The target was the bacterial large ribosomal subunit protein uL29: MRLDEIRAQDDADLEVVLQNSRRQLFEFRLKSATGENESPHHARQLRRTIARILTVLSERNQGIRGERPHVSE

The starting binder was a nanobody (VHH): QVQLQESGGGLVQAGGSLRLSCAVSGSTLSEYDMGWYRQAPGKQREFVASISTGGSTLYRDSVKGRFTISRDNAKNTVYLQMNSLKPEDTAVYYCNALRLKLSTGYGFKLYWGQGTQVTVSS

In silico complex, binder last:
């Protein structure tokens, strides 16, 4: 997502996009899930979107609220 | 126009169970990643569970093993089975539907339901 598009959304909407983007990135990383992943370009787009959302949320909340979906690592 | 309607909330004793439903109208459920969020009074809305179009699930740590999200594309409905309920689960529960297309920059659509109250008494 573009930064201006992200800044147009409220915090609740951004949290939904953030959780969805993290889940997609985790699925891309799973080797056992094989075969259905897009190119590395898609992974870069997800990381960029996540970083931009976290930046906007941090600015709004003074860096306190950045919860991620819990994925075992 | 997509509309989401939650149901199945109510009052339950700690240790009890509830099943929330989210009925989707105006579009096909299979196009959307679906999720449940909750908001307690004076707190920000927080993630509970999500399920992708492909059926991949994700849970908030505090609900893992107690809550189960599922989707029934034929009934155009998403469920949240909540077991072993605790007083800290008390909140308004919101369903959402997300369609995200990163390639266009304007390809996301996000819809919320009006919420259903869940109250867990000790």

The site lay mostly on the target's helices. A hydrophobic patch at target Val16 and Val17 was covered by binder Leu98, Leu100 and Leu110 of CDR3, along with framework Tyr37 and Trp112. CDR1 and CDR2 met a polar stretch of the target at Asn20, Arg23 and Glu27, while CDR3 also reached target Met1, Gln9, Gln45 and Leu46.

All structures and binding outcomes here were computed, not measured. Residues are numbered sequentially along each chain, with no antibody scheme. Each round modified the incumbent, the best design up to that point.

## Round 1

Binder tyrosine 106, a CDR3 residue that only grazed target Glu5, was changed to phenylalanine. Predicted affinity was about the same, and the incumbent stayed. Phe106 packed against target Met1, Val17 and Thr49, but binder Leu100 lost Val17, so one hydrophobic contact may simply have replaced another.

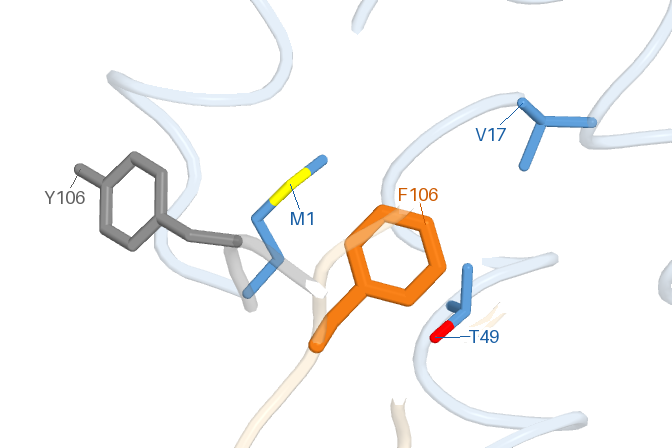
Tyrosine 106 (gray, overlaid on the new pose) to phenylalanine (orange), with target Met1, Val17 and Thr49 (blue). Each close-up shows one of several predicted models, with close polar atoms joined by dashes; the text goes by what most predictions agree on, which may be fewer bonds.

## Round 2

CDR3 received two substitutions, leucine 98 to methionine and leucine 110 to phenylalanine. Leu98 had rested on target Val16, Val17 and Asn20, and Leu110 on Asp13 and Val16. Computed binding went down, and both were dropped. No reliable pose emerged, though the longer or bulkier side chains may have fitted the valine patch poorly.

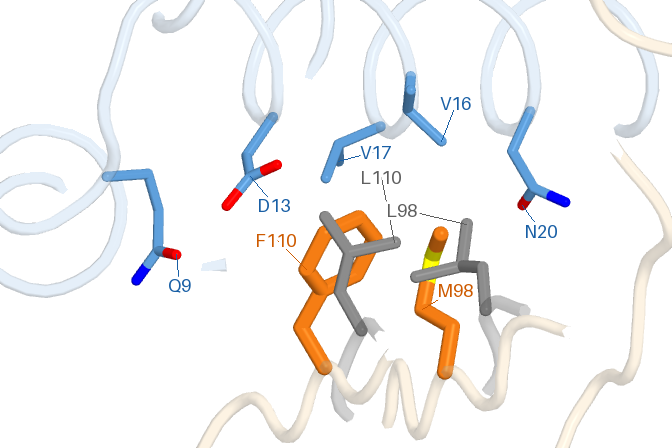
Leucine 98 to methionine and leucine 110 to phenylalanine, with target Asp13, Val16, Val17 and Asn20.

## Round 3

In CDR3, glycine 105, marginally in contact with target Glu5, was changed to valine. The variant was expected to bind about as well as the incumbent and was not kept. Val105 lay against target Arg2, a gain perhaps offset by binder Leu100 leaving target Val17.

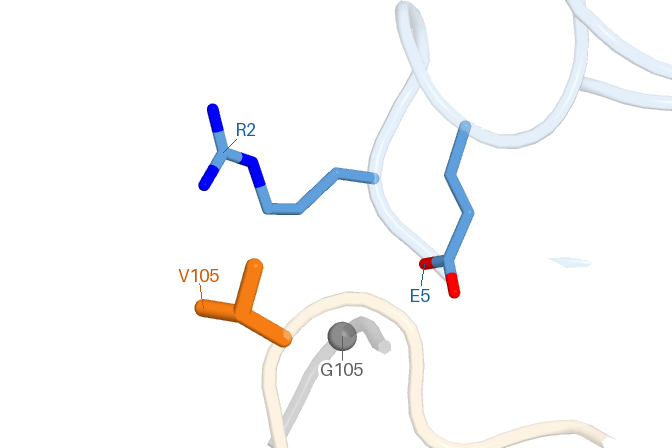
Glycine 105 to valine, with target Arg2 and Glu5.

## Round 4

Binder tyrosine 106, at the fringe of target Glu5, was changed to glutamine. Computed binding held level, leaving the incumbent in place. Gln106 touched Glu5 just as lightly, and binder Leu102 picked up target Met1. The tyrosine ring had apparently contributed little.

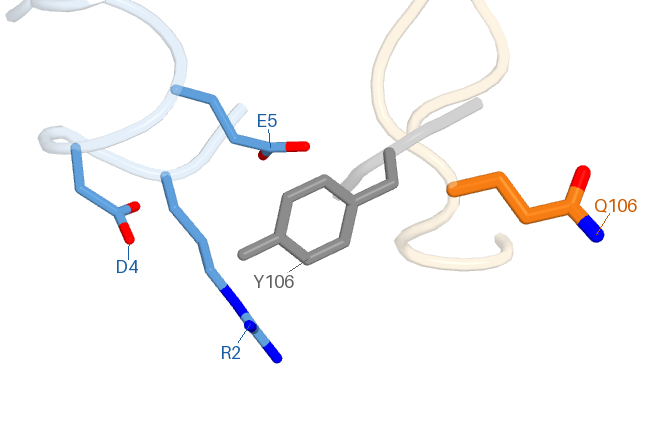
Tyrosine 106 to glutamine, with target Arg2, Asp4 and Glu5.

## Round 5

This round combined serine 52 to arginine in CDR2 with tyrosine 106 to phenylalanine and phenylalanine 108 to tyrosine in CDR3. On the target, the serine had contacted Arg23, the tyrosine had brushed Glu5, and the phenylalanine had covered Met1 and Gln9. Predicted affinity was higher, and the variant became the incumbent.

Arg52 lay along target Arg23 and Gln24 and formed a salt bridge with Glu27. Phe106 packed against target Met1, Val17 and Thr49, with a backbone hydrogen bond to Met1. Tyr108 contacted target Met1 and Val17 and hydrogen-bonded to Gln9, while neighbouring contacts shifted. Since Phe106 alone had been neutral, the new polar bonds plausibly helped, but no single substitution could be credited.

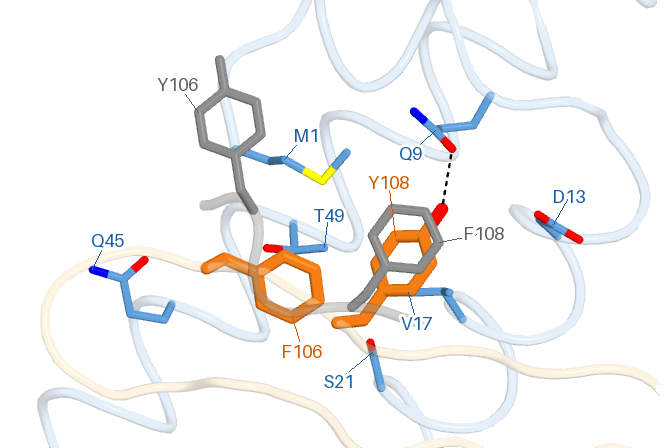
Phenylalanine 108 to tyrosine and tyrosine 106 to phenylalanine, with target Met1, Gln9, Val17 and Thr49.

## Round 6

Glutamate 31 in CDR1, which had no lasting contact with the target, was changed to arginine. The result was expected to be a stronger binder and was carried forward. Arg31 made no lasting contact either, so the contacts did not explain the gain, although the charge reversal might have acted at a distance.

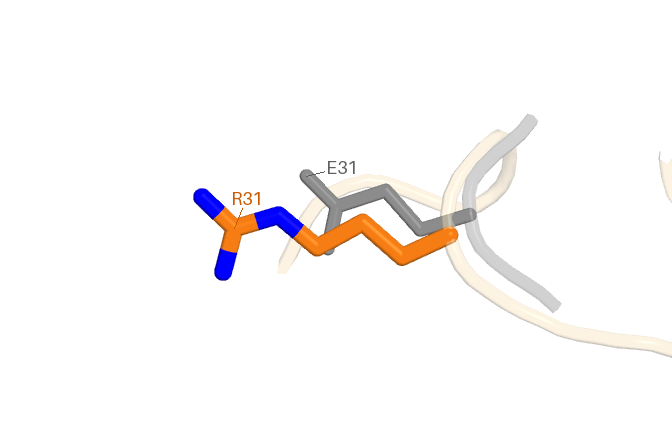
Glutamate 31 to arginine, with no target residue near enough to draw.

## Round 7

The substitutions, all in CDR3, were leucine 98 to valine, lysine 101 to leucine and glycine 105 to valine. Leu98 had covered target Val16, Val17 and Asn20, Lys101 had no stable partner, and Gly105 had skimmed target Met1 and Gln45. Computed binding went down sharply, and the set was discarded.

Val98 no longer reached target Val17, Leu101 stayed unengaged, and Val105 brushed only Gln45. Framework Arg45 gained target Ala12. Shortening residue 98 was a plausible cause, though removing the lysine could also have mattered.

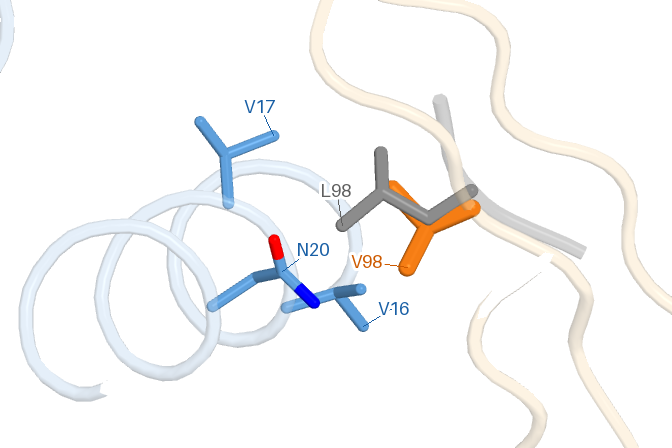
Leucine 98 to valine, with target Val16, Val17 and Asn20.

## Round 8

Binder glycine 105 to valine was next made alone, where the glycine had lightly touched target Met1 and Gln45. Predicted affinity hardly moved, and the incumbent stood. Val105 remained peripheral. The backbones of binder Ser103 and Thr104 bonded to target Gln45, while binder Phe106 lost target Val17. This pointed to the other two substitutions as the likelier source of the loss in round 7.

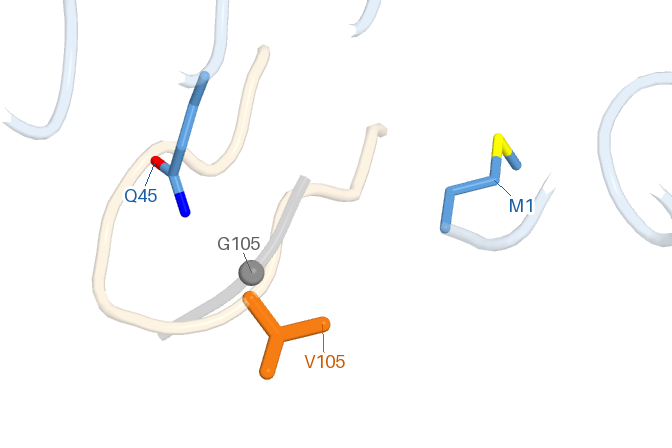
Glycine 105 to valine, with target Met1 and Gln45.

## Round 9

Leucine 58 to histidine in CDR2 accompanied asparagine 96 to lysine and phenylalanine 106 to arginine in CDR3. Leu58 had contacted target Gln19, Asn96 had grazed Val16, and Phe106 had engaged Met1, Val17 and Thr49. The variant was expected to be a far weaker binder and was rejected.

The nanobody adopted a different pose, with His58 on target Ala12, Lys96 bonded to Gln9 and salt-bridged to Asp13, and Arg106 scarcely reaching Gln24 and His42. The new polar contacts apparently could not replace the former hydrophobic fit.

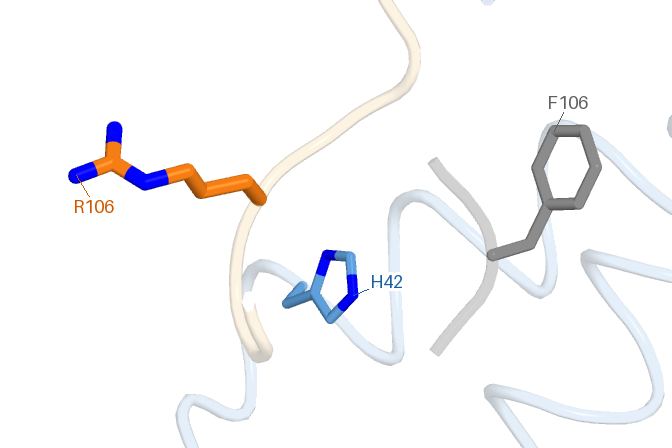
Phenylalanine 106 to arginine, with the old binder overlaid on the new pose beside target His42.

## Round 10

Serine 50 to threonine in CDR2 was paired with glycine 105 to valine. The serine had hydrogen-bonded to target Arg23, and the glycine had bordered Met1 and Gln45. Computed binding was essentially unchanged, and neither was retained. Thr50 kept the bond, probably through its own hydroxyl. Val105 stayed at the edge, and the backbone of binder Thr104 bonded to target Gln45.

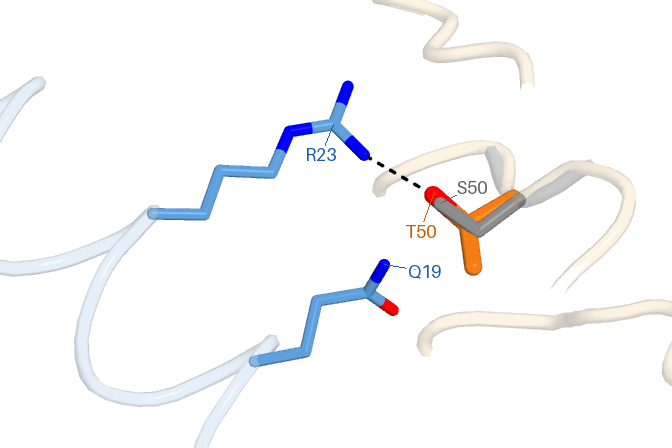
Serine 50 to threonine, with target Gln19 and Arg23.

## Round 11

The binder substitutions were serine 50 to tyrosine, leucine 102 to valine and phenylalanine 106 to glutamine. Ser50 had bonded to target Arg23, Leu102 had engaged His42, Gln45 and Leu46, and Phe106 had covered Met1, Val17 and Thr49. Predicted affinity was much lower, so the incumbent remained. The complex could not be modelled with confidence, leaving crowding at 50 and lost hydrophobic bulk in CDR3 as conjectures.

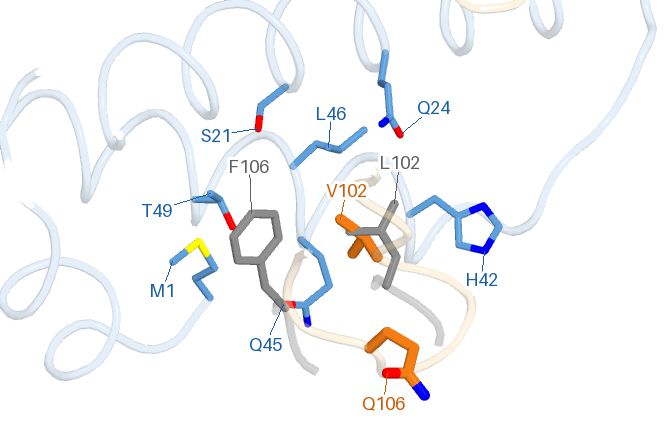
Leucine 102 to valine and phenylalanine 106 to glutamine, with target Met1, His42, Gln45, Leu46 and Thr49.

## Round 12

Binder serine 50, the hydrogen-bond partner of target Arg23, was changed to threonine alone. Expected binding was similar, and serine stayed. This time Thr50 lacked the bond and merely brushed target Gln19, suggesting that the bond was dispensable.

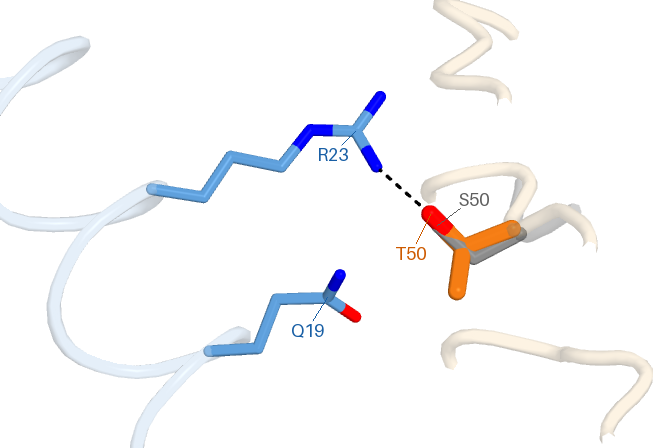
Serine 50 to threonine, beside target Gln19 and Arg23.

## Round 13

Binder arginine 52 was changed to glutamate and phenylalanine 106 to glycine. Arg52 had bridged to target Glu27 while lying against Gln24 and the like-charged Arg23. Phe106 had packed against target Met1, Val17 and Thr49. Computed binding went down steeply, and the pair was dropped.

Glu52 formed a salt bridge with target Arg23 but sat near the negative Glu27. Gly106 kept only the backbone bond to target Met1, and binder Leu98 and Leu100 lost target Val16 and Asn20, respectively. Lost packing and charge repulsion probably outweighed the new bridge and the hydrogen bonds gained elsewhere.

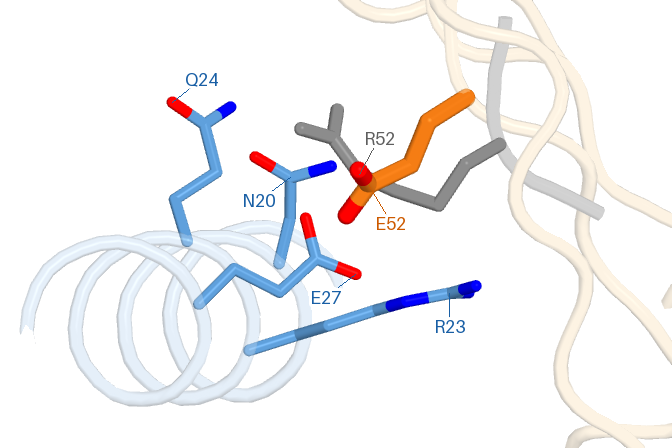
Arginine 52 to glutamate, with target Asn20, Arg23, Gln24 and Glu27.

## Round 14

Leucine 102 in CDR3 was changed to arginine. It had packed against target His42 and Leu46, with a backbone hydrogen bond to Gln45. This lone substitution left predicted affinity far lower and was rejected. Arg102 contacted and hydrogen-bonded to target His42 but lost Leu46. Binder Leu98 and Phe106 both left target Val17, and Phe106 lost its backbone bond to Met1. The leucine therefore seemed to be a hydrophobic anchor for the loop.

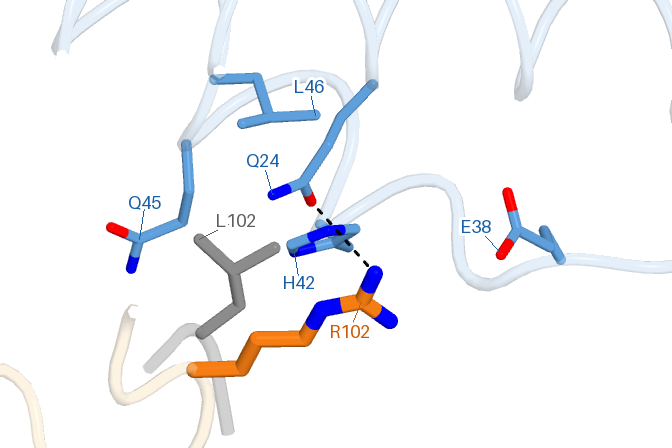
Leucine 102 to arginine, with target His42, Gln45 and Leu46.

## Round 15

Arginine 31 to lysine, arginine 52 to threonine and glycine 107 to aspartate spanned the three CDRs. Only Arg52 had engaged the target steadily, at Arg23, Gln24 and Glu27. A much weaker binder was predicted, and the incumbent was kept.

Thr52 hardly reached target Arg23 and Glu27, binder Ser56 lost its backbone bond to Arg23, and Lys31 and Asp107 found no stable partners. The missing salt bridge was a likely contributor, although replacing the flexible glycine might also have strained CDR3.

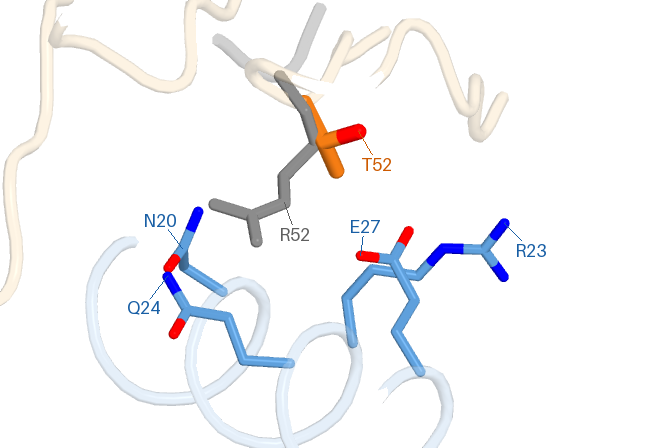
Arginine 52 to threonine, with target Asn20, Arg23, Gln24 and Glu27.

## Round 16

Leucine 29 to phenylalanine in CDR1 was combined with threonine 104 to proline in CDR3. Leu29 had no persistent target contact, and Thr104 had grazed target Gln45. Computed binding went up, making this the incumbent. Phe29 remained unengaged, while the backbones of binder Pro104 and Leu102 hydrogen-bonded to target His41. Proline may have steadied the loop in a suitable shape, but its effect was not separated from that of Phe29.

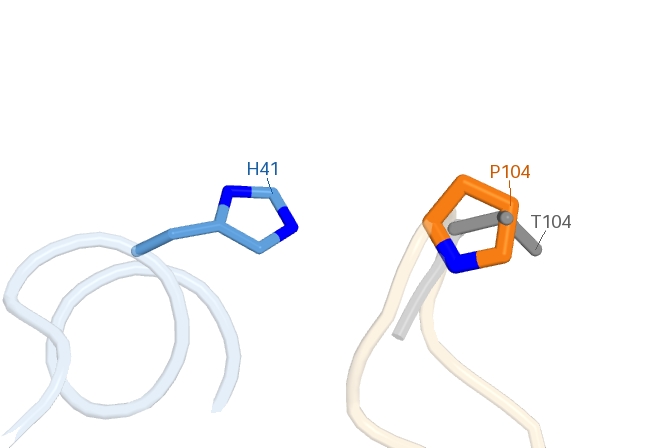
Threonine 104 to proline, with target His41.

## The resulting design

The best design overall came from round 16: QVQLQESGGGLVQAGGSLRLSCAVSGSTFSRYDMGWYRQAPGKQREFVASIRTGGSTLYRDSVKGRFTISRDNAKNTVYLQMNSLKPEDTAVYYCNALRLKLSPGFGYKLYWGQGTQVTVSS

It carried Phe29, Arg31, Arg52, Pro104, Phe106 and Tyr108. Its predicted affinity was far higher than that of the starting nanobody, and its interface was modelled with moderate confidence.

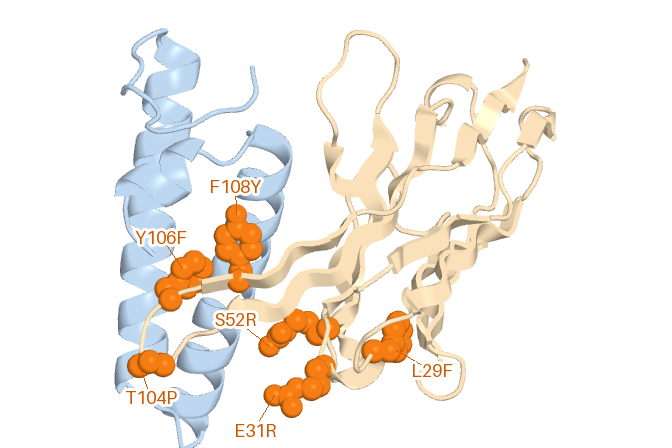
The final complex, with the target pale blue, the binder pale orange and side chains that differ from the start as orange spheres.

The predictions favored a largely hydrophobic CDR3, with leucines at 98 and 110 over the target's valine patch, leucine at 102 against target His42 and Leu46, and aromatic rings at 106 and 108 around target Met1. Around this core they favored a long, positive side chain at 52 reaching target Glu27 and a tyrosine at 108 bonding to target Gln9. Binder Arg31, and Phe29 with Pro104, also raised predicted affinity, for less certain reasons.

Threonine at binder position 50 and valine at 105 offered no computed benefit. The clearest substitution to avoid was arginine at 102. The predictions also disfavored, though only in combinations, replacing the leucines at 98 or 110, a short or acidic residue at 52, and glycine, glutamine or arginine in place of Phe106.